Biochemist: The target is a helix-turn-helix domain-containing protein from the Burkholderia cepacia complex: MVFLAHPEWPLRESVRHLKKTMRLTSAEMAKLAGVSTKTIQDIEQGRSDGTVQTMNRIFGMLGLKLGVVRQNG

The starting minibinder is: SELVWLGPKEPDPSEPFAPVLLFAVRDGRVRPAGARIEIPVGTEPVRASVTPVDGETATLELTLSDGTTRTREVSRAFADAVAN

The predicted pose of the binder on its target:
Amino acid sequence: MVFLAHPEWPLRESVRHLKKTMRLTSAEMAKLAGVSTKTIQDIEQGRSDGTVQTMNRIFGMLGLKLGVVRQNG
Amino acid sequence: SELVWLGPKEPDPSEPFAPVLLFAVRDGRVRPAGARIEIPVGTEPVRASVTPVDGETATLELTLSDGTTRTREVSRAFADAVAN
Repeated sequence: MVFLAHPEWPLRESVRHLKKTMRLTSAEMAKLAGVSTKTIQDIEQGRSDGTVQTMNRIFGMLGLKLGVVRQNG
Repeated sequence: SELVWLGPKEPDPSEPFAPVLLFAVRDGRVRPAGARIEIPVGTEPVRASVTPVDGETATLELTLSDGTTRTREVSRAFADAVAN
């Protein structure tokens, strides 16, 4: 999976790249990820940053998991 | 900033390690610098401490779900993104 090659990209850029690579519409990606079409569109357009849960669902369709790490600080 | 990790949902159980990416997130946006670290299969990141070393490097100390820690040199930019 090529997503690991670009840790410097904003997550919305990773989502846009993934959608194009898999040749999915926003509606198709939403269905596979289990979120609304509006949710995908808002993330792609920068109107919403999405929640960790939403991003976890999107990356879950690719066999990836996203989680939160607590900081000791 | 908040710290998030991304890795395989079902890592290959025949491998001893799996790669994980760490990102700083602020206001729902991923900061530009990230870090890559390998962790034992069957564990997940739980806690992290990122300590600057000099103007270019920092030390990541990652605590895993089995209670062990892993340490790796990471970029100063990542440390700054985590702190801010």

Where do they meet?

Structural biologist: The binder's first strand pairs with the target strand through Lys65, Gly67 and Val69, and its fourth pairs with target Arg70 and Asn72. Alongside lie the target's hydrophobic Phe3, Leu4, Phe59 and Leu66. Nothing here is measured; all structures and binding effects are computed.

Biochemist: Would F23M be expected to raise or lower binding?

Structural biologist: Neither, most likely. Phe23, in the binder's second strand, only grazes target Pro7, and methionine finds no lasting contact, so little changes.

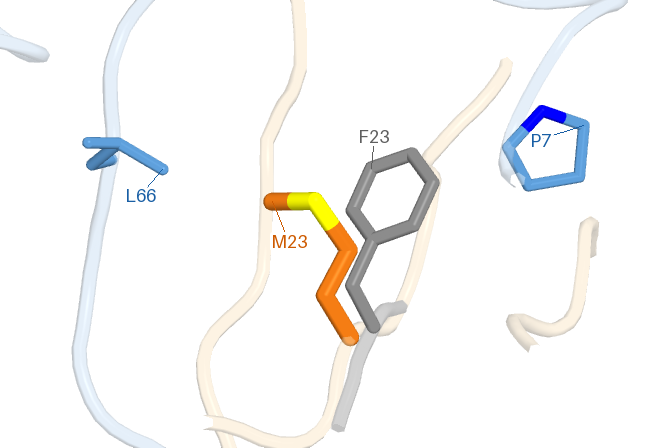
F23M near target Pro7 and Leu66, with the old side chain gray, the new one orange and target residues blue. Each close-up shows one of several predicted models, with close polar atoms joined by dashes; the text follows the consensus of the predictions, so the two can differ.

Biochemist: How does F23L alter the interaction?

Structural biologist: It is predicted to stay about the same. Leucine does settle against target Pro7, but without evident benefit, so Phe23 stays.

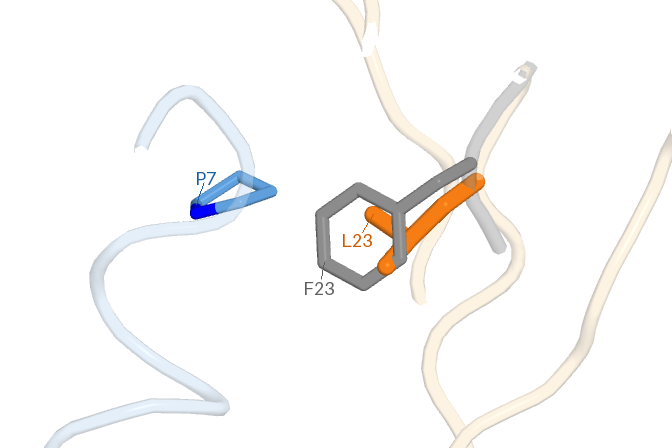
F23L beside target Pro7.

Biochemist: Could R47Y give a tighter hold?

Structural biologist: No, the modelled hold is similar. Arg47, in the binder's fourth strand, lies against target Arg70 and Asn72. Tyrosine keeps both contacts and removes the like-charge pairing with Arg70, which apparently costs little. The replacement is not kept.

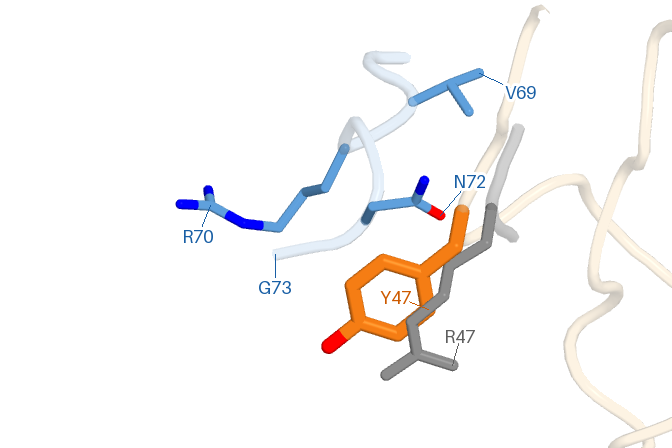
R47Y with target Val69, Arg70 and Asn72.

Biochemist: Does L3F tend to improve or spoil binding?

Structural biologist: It improves predicted binding, and this candidate becomes the incumbent, our best so far. In the first strand, phenylalanine keeps leucine's backbone bond to target Val69 and its packing on Val69 and Gln71. The gain may arise elsewhere: binder Phe23 now reaches target Leu11, and binder Gly34 bonds to the backbone of target Pro7, though a few other contacts lapse.

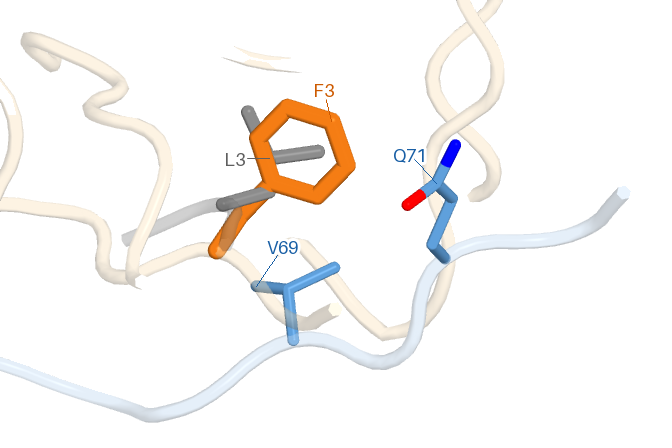
L3F with target Val69 and Gln71.

Biochemist: Would swapping the incumbent for F23N improve our hit?

Structural biologist: No, the prediction is a large setback, with no reliable bound arrangement. Phe23 now rests on target Leu11. Since methionine and leucine are tolerated in the starting design, polar asparagine probably deprives the interface or the binder's fold of a needed hydrophobic group.

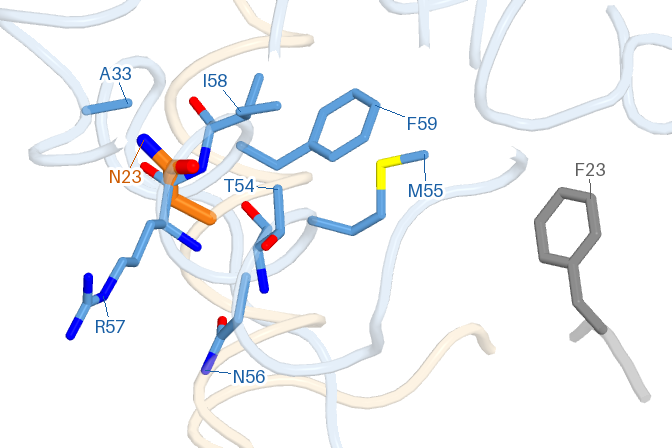
F23N laid onto the earlier design's pose, near target Met55, Ile58 and Phe59.

Biochemist: Should L6Y raise or lower binding?

Structural biologist: Lower it sharply, by prediction. Leu6, in the binder's first strand, nestles among target Phe3, Phe59, Leu64 and Leu66. With tyrosine, no trustworthy complex emerges; its ring and hydroxyl are probably too bulky and polar for that pocket.

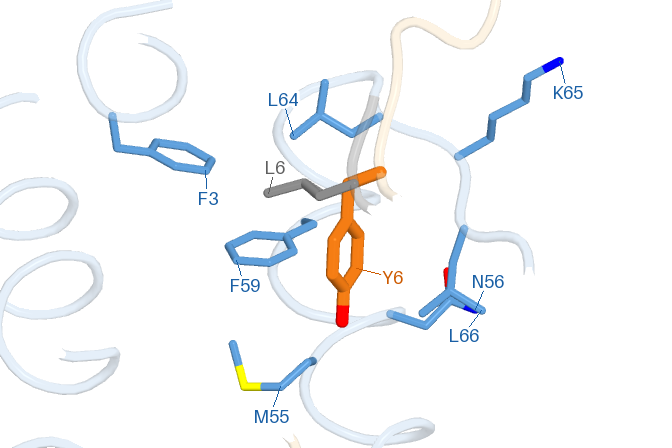
L6Y with target Phe3, Phe59, Leu64 and Leu66.

Biochemist: What does R29T do to the interaction?

Structural biologist: It leaves the computed interaction essentially unaltered. Arg29, in a binder loop, only brushes target Ser48, Asp49 and Gly50. Threonine lies against Asp49, suggesting the positive charge is dispensable, but the incumbent stands.

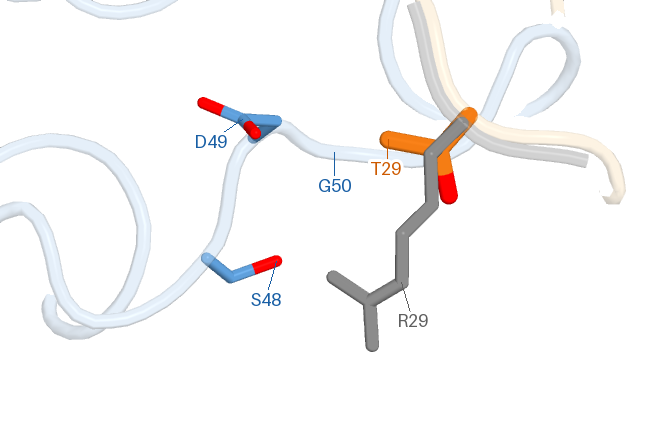
R29T with target Ser48, Asp49 and Gly50.

Biochemist: Could L21V tighten the hold?

Structural biologist: No, a looser hold is predicted. At this second-strand position, both side chains touch target Leu4 and Pro7. Shorter, beta-branched valine may simply fit less snugly.

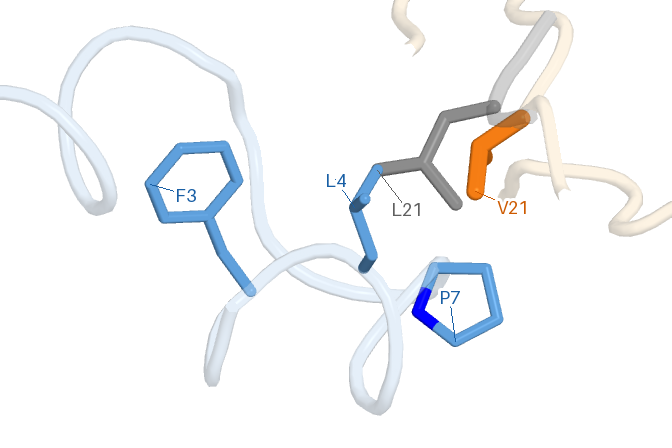
L21V with target Phe3, Leu4 and Pro7.

Biochemist: Does E10L help or spoil binding?

Structural biologist: It seems to do neither in the predictions. This binder loop position merely skims target Gly63 with either residue, so leucine has little to bury itself against. Glu10 stays.

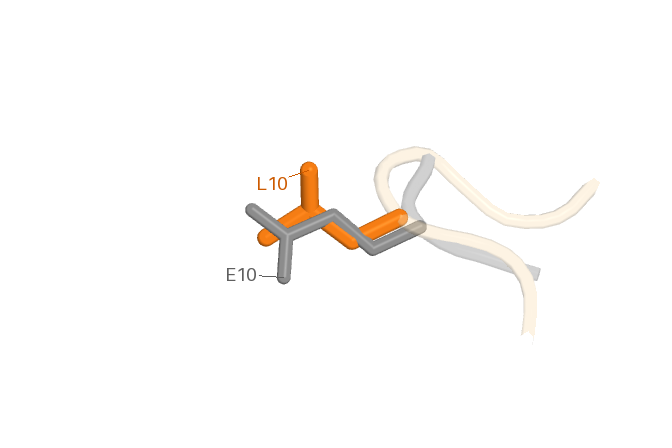
E10L, with no target residue close enough to be drawn.

Biochemist: Would W5T improve our hit?

Structural biologist: No, it is a predicted lateral change, so Trp5 remains. That first-strand tryptophan covers target Lys65, Gly67 and Val69. Threonine keeps the Val69 contact and the backbone pairing with Gly67, and adds a side-chain hydrogen bond to Gly67's backbone, perhaps offsetting the lost packing.

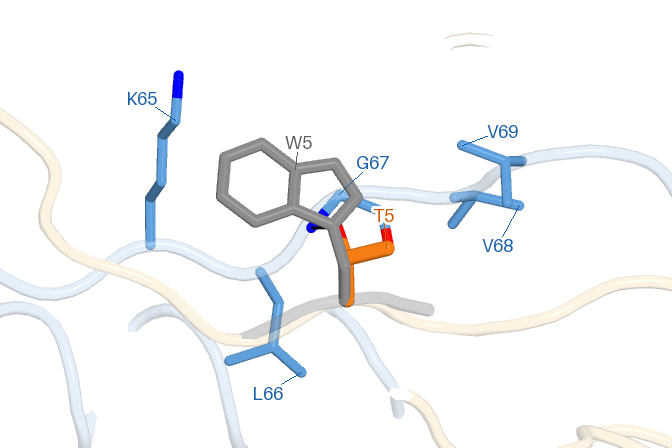
W5T with target Lys65, Gly67 and Val69.

Biochemist: Is W5D expected to raise or lower binding?

Structural biologist: Lower it, most likely. Aspartate retains the backbone bond and touches target Gly67 and Val69, but loses Lys65 and forms no salt bridge with it. Unlike threonine, it gains no compensating hydrogen bond, and its charge may be costly to shield from water.

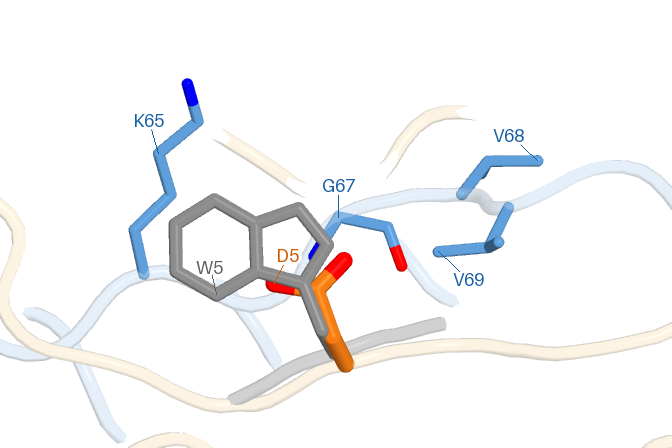
W5D with target Lys65, Gly67 and Val69.

Biochemist: How does A48L alter the interaction?

Structural biologist: The modelled interaction is enhanced, making this the incumbent. Ala48, in the binder's fourth strand, offers backbone bonds to target Arg70 and Asn72. Leucine keeps them and reaches target Val69, while binder Arg47 regains contact with Arg70. The added hydrophobic packing plausibly reinforces the strand pairing.

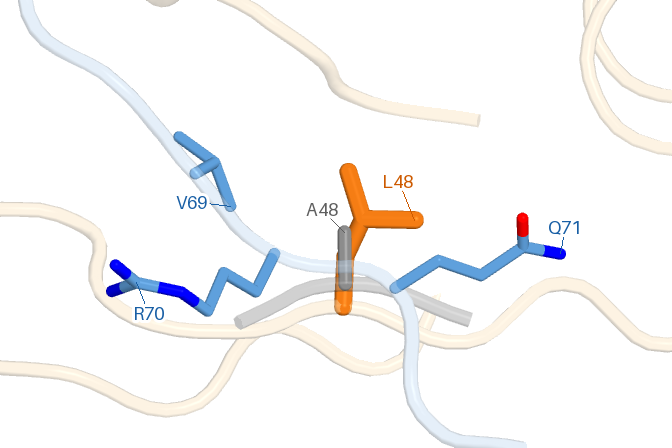
A48L with target Val69, Arg70 and Gln71.

Biochemist: Could A35W give a tighter hold?

Structural biologist: No, the computed hold loosens. Ala35, in the binder's third strand, just reaches target Pro7, whereas tryptophan finds no stable partner. Contacts with target Pro10, Val52 and Gln71 drop away as others form, so its bulk may shift the binder.

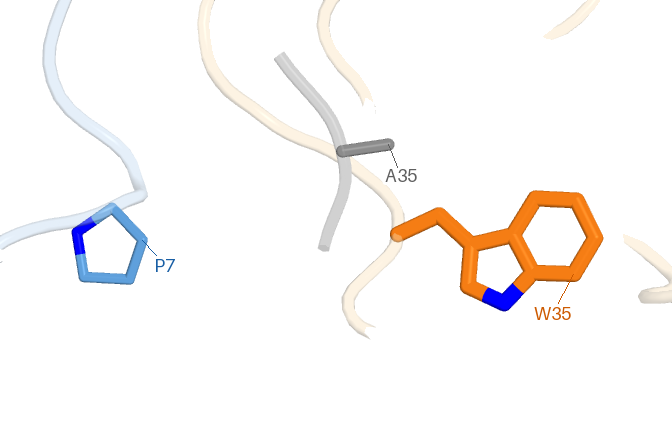
A35W near target Pro7.

Biochemist: Does L21I tend to improve or spoil binding?

Structural biologist: It spoils predicted binding. Isoleucine still meets target Leu4 and Pro7. It matches leucine in size but shares valine's beta branch, so shape probably matters more than bulk here.

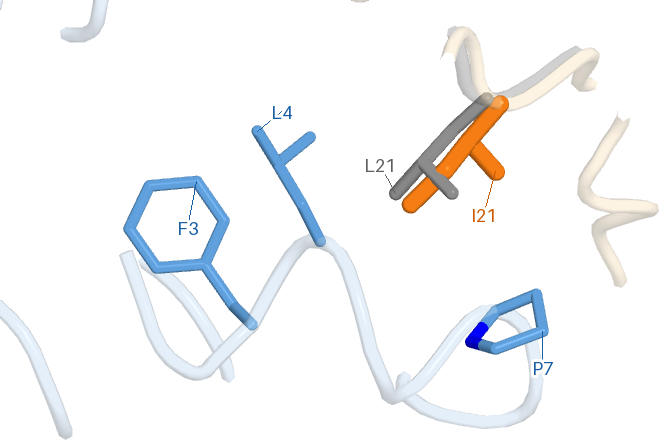
L21I with target Phe3, Leu4 and Pro7.

Biochemist: Would swapping the incumbent for F3L improve our hit?

Structural biologist: Yes, a predicted improvement, and it is carried forward. Contacts with target Val69 and Gln71 persist, while binder Arg29 gains a hydrogen bond to target Ser48 and binder Val82 meets Gln71. This undoes L3F, but now with Leu48 present. Both positions touch Val69, so the smaller residue may suit its new neighbor, though the contacts don't establish that.

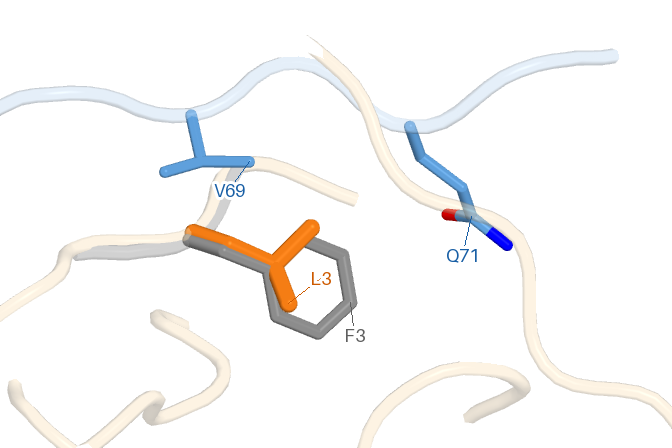
F3L with target Val69 and Gln71.

Biochemist: Would L6M be expected to raise or lower binding?

Structural biologist: Lower it greatly, most likely. Methionine keeps leucine's contacts with target Phe59, Leu64 and Leu66 and even adds Phe3, so contacts don't explain the drop. Taken with tyrosine, it suggests a pocket that favors leucine's compact shape.

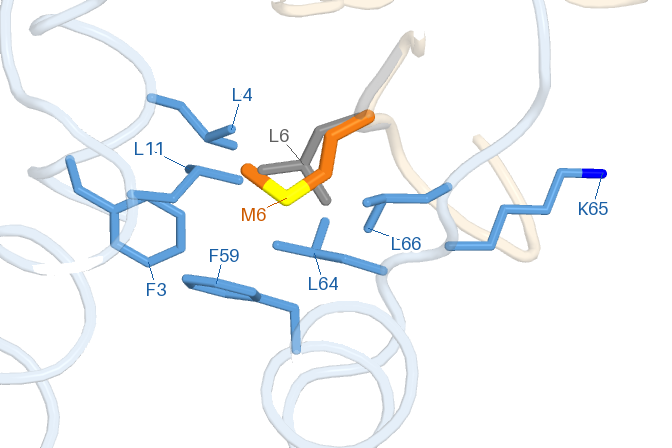
L6M with target Phe3, Phe59, Leu64 and Leu66.

Biochemist: How does W5Y alter the interaction?

Structural biologist: It is predicted to enhance it, and the replacement is kept. In the incumbent, Trp5 lies over target Lys65 and Gly67. Tyrosine preserves those contacts and the backbone pairing, touches Val69, and hydrogen-bonds to Lys65. It seems to combine aromatic cover with a well-placed polar group.

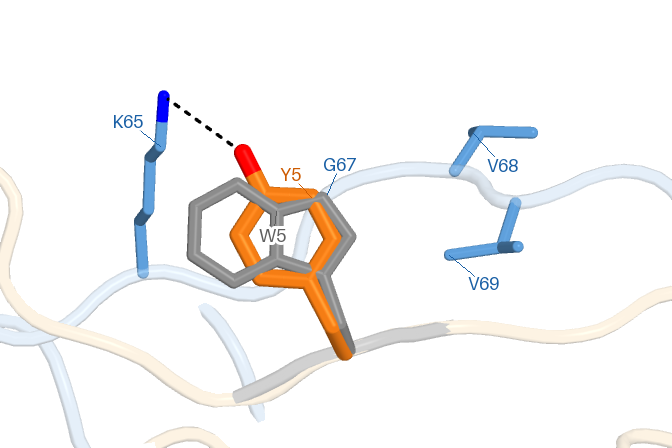
W5Y with target Lys65, Gly67 and Val69.

Biochemist: Which design is best overall?

Structural biologist: That candidate, which differs from the start by W5Y and A48L. It has a confidently modelled interface and far better predicted binding. Its sequence is: SELVYLGPKEPDPSEPFAPVLLFAVRDGRVRPAGARIEIPVGTEPVRLSVTPVDGETATLELTLSDGTTRTREVSRAFADAVAN

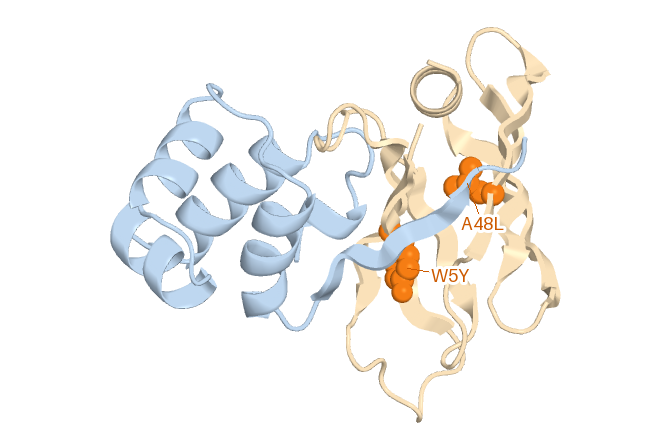
The final complex, with the target pale blue, the binder pale orange and the side chains that differ from the start as orange spheres.

Biochemist: What does this target want from a binder?

Structural biologist: The predictions favor backbone pairing along the target from Gly63 to Asn72, supported by well-fitted side chains. On the binder, they favor leucine at 6 for the pocket around target Phe59, and leucine at 21 against target Leu4. Position 23 suits a sizeable hydrophobic residue near target Leu11. Tyrosine at 5 serves target Lys65, and leucine at 48 covers target Val69, best accompanied by leucine at 3. Binder positions 10, 29 and 47 tolerate the replacements tried.

The predictions disfavor tyrosine or methionine at 6, beta branching at 21, asparagine at 23, aspartate at 5 and tryptophan at 35.